The starting design is a nanobody modelled against a bacterial peptidyl-prolyl cis-trans isomerase, which it meets with both its CDR loops and one side of its framework. Every structure and every verdict on binding here comes from computation, with no experimental measurement behind it.

Target sequence: MKTVKQGDTIRVHYTGRLEDGTVFDSSENRPPLEFTVGEGEVISGLERGVVGMNIGETKIITIPPELGYGHYMKERIFEMDRKKMPGNFNIDVGLRLQMYRADGMPVMVTVIGISENTLTMDANHPLAGKTLIFETKLVEIV

Starting nanobody: DVQLQESGGGLVQAGGSLRLSCAASGSMFLLSDMGWWRQAPGKEREFVARIKRSGDVDLADSVKGRFTISIDSAENTLALQMNRLKPEDTAVYYCFAVRGRKYWGQGTQVTVSS

Residues are numbered sequentially along each chain, without an antibody numbering scheme. The binder's framework residues Ile69 and Ile71 pair backbone to backbone with target Gln98 and Arg96, while Ile51, Val57 and Leu59 of CDR2 cover the adjoining surface. In CDR1, Leu30 touches target Pro126, and Leu31 lies among target Phe24, Asp25, Tyr69 and Phe134. Arg99 of CDR3 forms a salt bridge with target Asp25. Each variant is made from, and compared with, the best design so far, called the parent.

## Variant 1: Ile51His + Val57Pro

Ile51His + Val57Pro, both in CDR2, is predicted to be deleterious. His51 keeps the isoleucine's contact with target Met108 and adds a hydrogen bond to target Arg96, while Pro57 touches the same residues as valine. These contacts do not explain the decline. Proline may strain the backbone, but neither edit can be singled out.

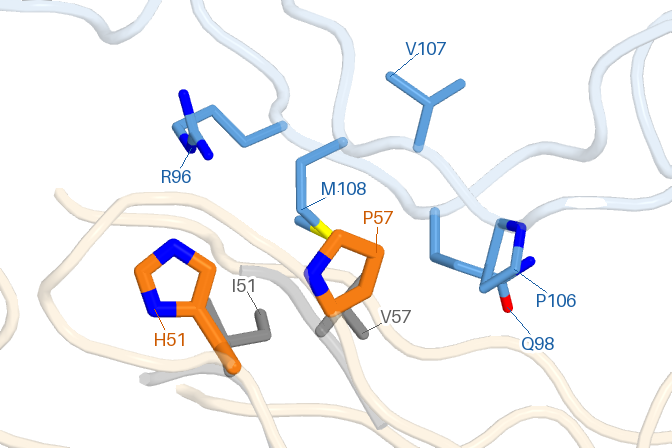
Ile51His + Val57Pro near target Arg96, Gln98 and Met108, with old side chains in gray, new ones in orange and target residues in blue. Dashes in these pictures mark polar contacts in a single prediction; some don't hold up in repeat predictions, and the text doesn't count them.

## Variant 2: Phe29Val

In CDR1, Phe29Val is predicted to be neutral. Neither side chain makes a lasting contact with the target in this pose, which probably explains why the ring can go at no apparent cost. The parent keeps Phe29.

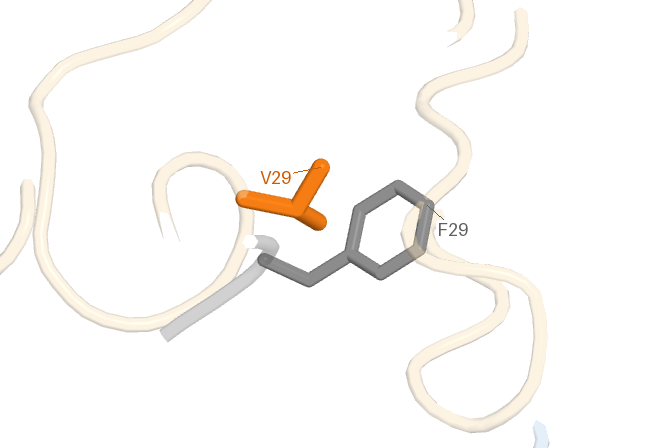
Phe29Val, with no target residue near enough to draw.

## Variant 3: Arg53Pro

The predicted effect of Arg53Pro, in CDR2, is negative. Arginine only grazes target Glu41, Val42, Tyr69 and His125. Proline's backbone gains a hydrogen bond to target His125, but binder Leu30 loses its contact with target Pro126. A stiffer CDR2 may disturb how the neighbouring loop sits.

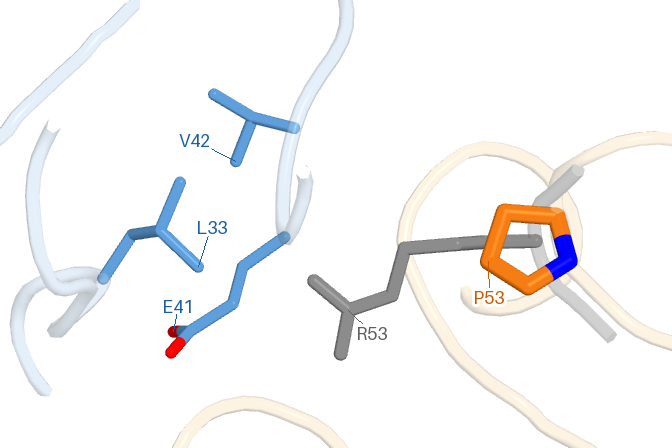
Arg53Pro beside target Leu33, Glu41 and Val42.

## Variant 4: Val57Thr

Val57Thr is expected to reduce affinity sharply. Valine rests against target Gln98, Pro106, Val107 and Met108, whereas the threonine variant cannot be placed reliably on the target. The two side chains have nearly the same shape, so a likely cause is the hydroxyl that replaces a methyl group against a largely nonpolar patch.

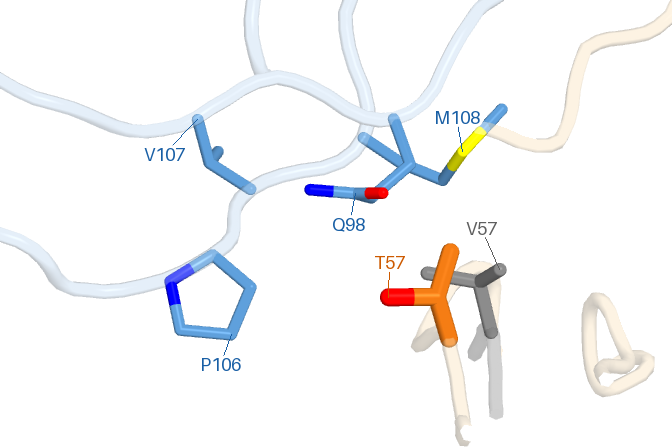
Val57Thr with target Gln98, Pro106, Val107 and Met108.

## Variant 5: Leu31Tyr + Val57Ile

Leu31Tyr + Val57Ile is predicted to be severely damaging. In the parent, Leu31 occupies the target's aromatic cluster and Val57 the patch around target Pro106, but the variant has no dependable binding mode. Both edits add bulk at existing contacts, so crowding at either is plausible.

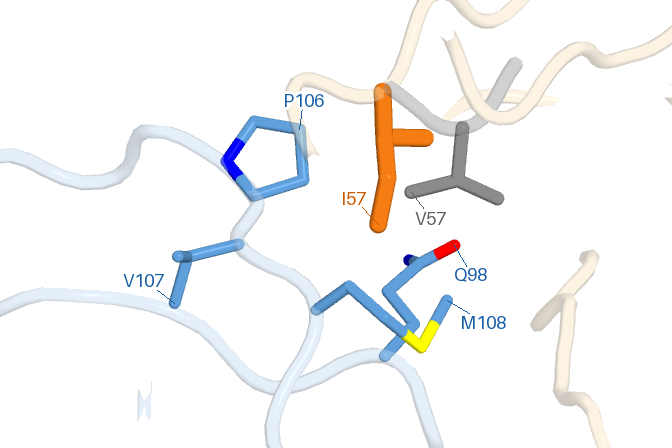
The Val57Ile edit of this pair, with target Gln98, Pro106, Val107 and Met108.

## Variant 6: Ile51Pro

For Ile51Pro, the predicted effect is strongly negative. Isoleucine leans on target Met108, and with proline there is no trustworthy model of the complex to inspect. Proline lacks an amide hydrogen and restricts backbone angles, so it may distort the start of CDR2. The starting design remains the parent.

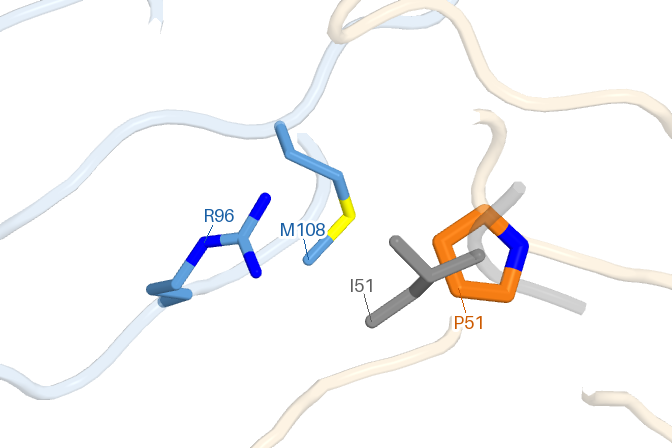
Ile51Pro next to target Arg96 and Met108.

## Variant 7: Leu30Phe + Ser54Lys

Leu30Phe + Ser54Lys is predicted to be beneficial. Where Leu30 touches target Pro126, the broader phenylalanine also reaches target His125 and Leu127. In CDR2, a serine that scarcely meets the target becomes a lysine that lies against target Val42 and hydrogen-bonds to the backbone of target Gly40.

The added reach appears to outweigh the loss of binder Arg99's salt bridge to target Asp25, although each edit's share is unknown. Both are carried forward.

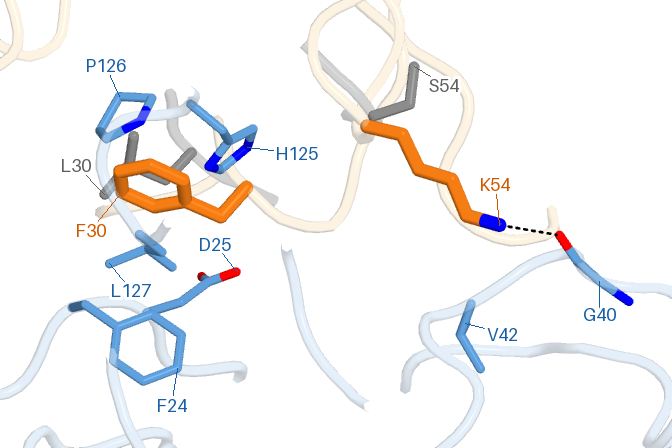
Leu30Phe + Ser54Lys with target Gly40, Val42, His125, Pro126 and Leu127.

## Variant 8: Met34Ile

The CDR1 edit Met34Ile is expected to enhance affinity. Neither residue has a steady partner on the target, and binder Ser70 loses contact with target Phe89, so the contacts offer no explanation. A branched, less flexible side chain might support the loop from within. Ile34 joins the parent.

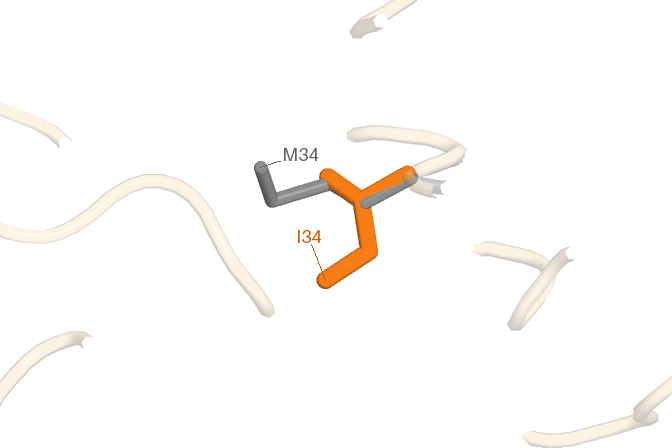
Met34Ile, with no target residue within drawing range.

## Variant 9: Leu31Pro + Gly55Val

Together, Leu31Pro + Gly55Val are predicted to be highly deleterious. In this parent, Leu31 touches target Tyr14 and Phe134, and its backbone hydrogen-bonds to target Asp25. Proline keeps none of this. In CDR2, Val55 turns glycine's marginal contacts into a backbone bond with target Met108 and packing against target His125.

Binder Lys54 also loses its bond to target Gly40. Disruption of CDR1 is a reasonable suspect, but the edits are not tried separately.

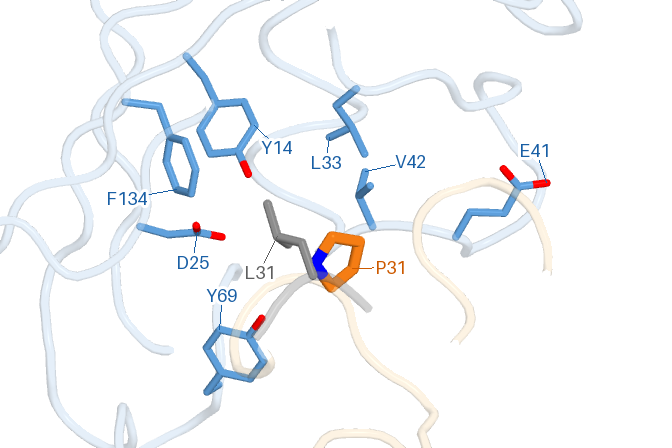
The Leu31Pro edit of this pair, among target Tyr14, Asp25, Tyr69 and Phe134.

## Variant 10: Gly100Arg

Gly100Arg, in CDR3, is predicted to be advantageous. Glycine merely brushes target Glu34, whereas arginine forms salt bridges with target Glu34 and Glu41 and a hydrogen bond to target Thr36. Its length and positive charge seem well matched to this acidic patch.

The pose also shifts, which may contribute. Binder Phe30 leaves target His125 and Pro126 for a hydrophobic pocket lined by target Tyr14, Leu33, Val42, Leu46 and Phe134. Binder Phe29 now meets target Phe24, and binder Ser17 and Ser27 gain hydrogen bonds to target Asn88 and Asp25, respectively. This variant becomes the parent.

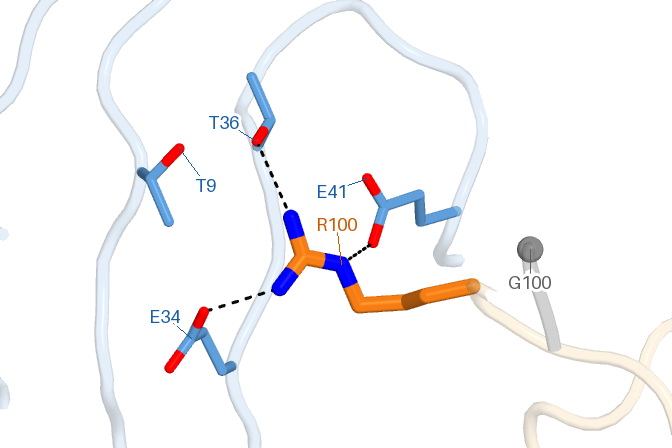
Gly100Arg with target Glu34, Thr36 and Glu41, the old binder laid onto the new pose.

## Variant 11: Gly55Ser

Gly55Ser is predicted to be tolerated, with no clear gain. The parent's Gly55 now pairs with the backbone of target Met108, and serine does the same. A main-chain bond needs no particular side chain, which may be why the edit matters little. Glycine stays.

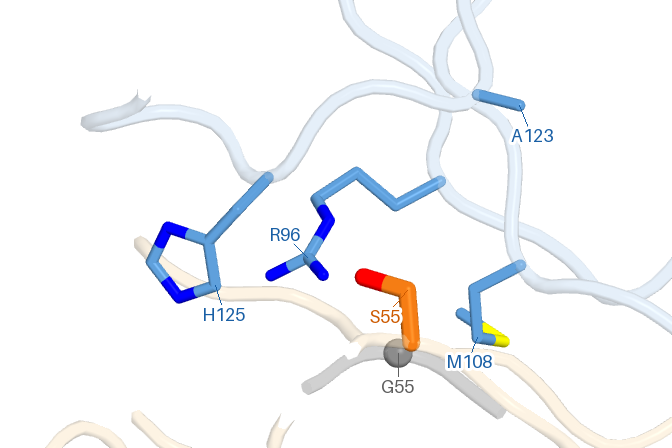
Gly55Ser near target Arg96, Met108, Ala123 and His125.

## Variant 12: Gly55Tyr

At the same position, Gly55Tyr is predicted to be neutral. Tyrosine hydrogen-bonds to target Arg96 and spreads across target Met108, His125 and Pro126. However, the backbone pairing with target Met108 disappears, as does binder Leu59's contact with target Tyr100. Gains and losses seem to cancel, and the parent is unchanged.

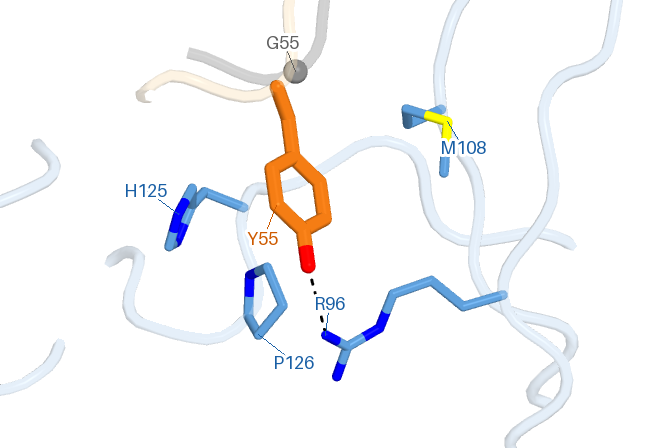
Gly55Tyr with target Arg96, Met108, His125 and Pro126.

## Variant 13: Phe30Leu + Arg53Pro

Phe30Leu + Arg53Pro is expected to reduce affinity greatly. Leucine, the original residue at position 30, leaves the pocket that phenylalanine fills and only skims target Phe24, Asp25 and Tyr69. Proline removes binder Arg53's hydrogen bond to the backbone of target Gly40, and binder Phe29 parts from target Phe24 and Asp25. Both edits may contribute, since Arg53Pro alone is unfavorable in the starting design.

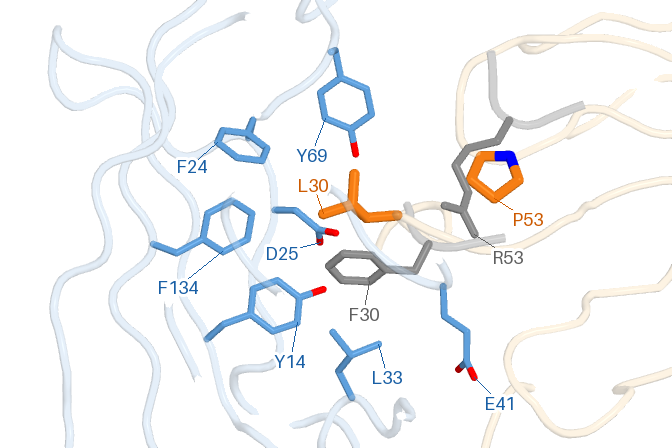
Phe30Leu + Arg53Pro with target Tyr14, Phe24, Asp25, Tyr69 and Phe134.

## Variant 14: Phe30Ile

The single edit Phe30Ile has a strongly negative predicted effect. Isoleucine sits against target Asp25 and Leu127, outside the pocket around target Tyr14 and Phe134. Binder Phe29 again loses contacts, and binder Ser17 loses its bond to target Asn88. Hydrophobicity alone appears insufficient here, and the pocket probably suits the size and flat shape of a ring.

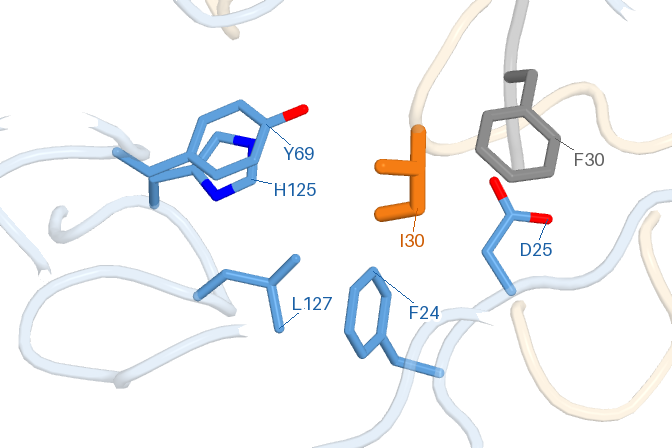
Phe30Ile near target Phe24, Asp25 and Leu127, with the old binder superimposed on the new pose.

## Variant 15: Arg100Tyr

Arg100Tyr is predicted to be damaging. Tyrosine finds contacts with target Arg11, Pro31, Pro32 and Glu34, but being uncharged it cannot replace arginine's salt bridges. The pose shifts, returning binder Phe30 to target His125 and Pro126 and drawing binder Phe29 away from target Phe24. With glycine and tyrosine both trailing arginine, charge looks more useful here than bulk alone.

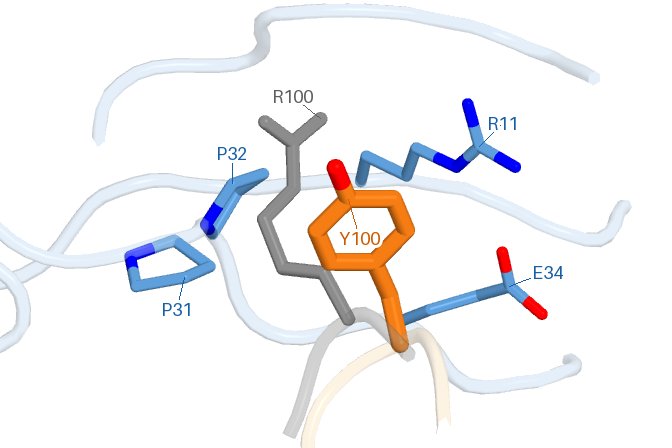
Arg100Tyr with target Arg11, Pro31, Pro32 and Glu34, the old binder overlaid on the new pose.

## Variant 16: Val57Leu

Val57Leu is predicted to be strongly deleterious. Leucine touches the same target residues as valine, but nearby, binder Gly55 loses its backbone bond to target Met108 and binder Leu59 separates from target Tyr100. The longer side chain may wedge the surfaces apart, costing its neighbours their contacts while keeping its own. Valine is retained.

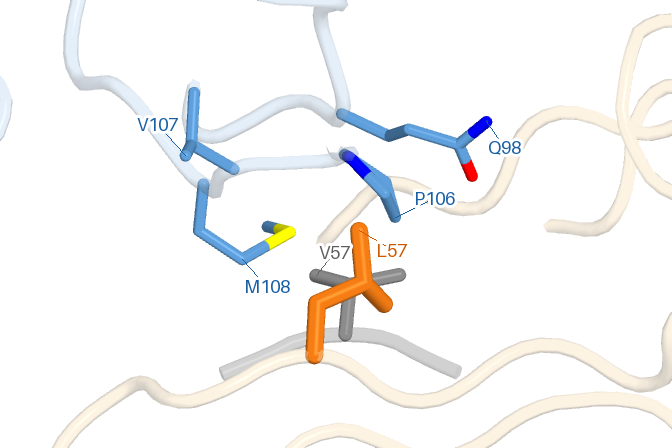
Val57Leu against target Gln98, Pro106, Val107 and Met108.

## The final design

The best design is variant 10, which carries Leu30Phe + Met34Ile + Ser54Lys + Gly100Arg. Its interface is confidently modelled, and it is predicted to bind far better than the starting design.

Final nanobody: DVQLQESGGGLVQAGGSLRLSCAASGSMFFLSDIGWWRQAPGKEREFVARIKRKGDVDLADSVKGRFTISIDSAENTLALQMNRLKPEDTAVYYCFAVRRRKYWGQGTQVTVSS

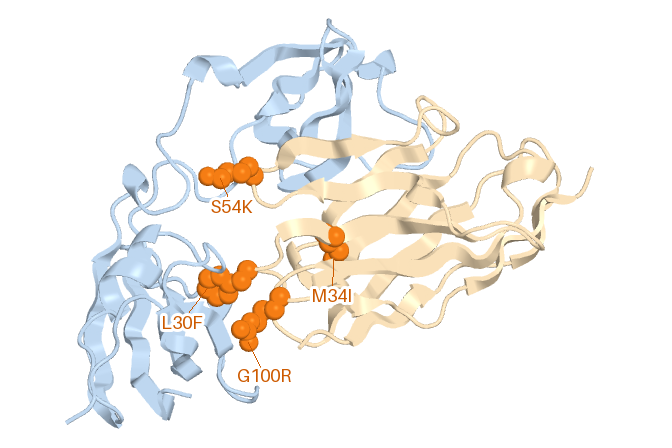
The whole final complex, with the target in pale blue, the binder in pale orange and side chains that differ from the start as orange spheres.

The predictions favor an aromatic ring at binder position 30, filling the pocket around target Tyr14 and Phe134, and a long, positive side chain at position 100, reaching target Glu34 and Glu41. Binder Phe29, dispensable in the starting pose, now occupies the aromatic cluster where binder Leu31 begins, so its early tolerance of valine may no longer hold. Isoleucine is favored at binder position 34 despite having no steady target contact.

Along the side of the nanobody, the modelled interface rests on Ile69, Ile71 and Gly55 pairing with the target backbone, supported by nonpolar Ile51, Val57 and Leu59. Position 57 appears to need both valine's small size and its nonpolar character, whereas position 55 accepts serine or tyrosine without benefit. The predictions argue against a polar or larger residue at binder position 57, against losing the ring at 30 or the charge at 100, and against proline at the CDR1 and CDR2 positions tried, where every variant carrying one falls behind its parent.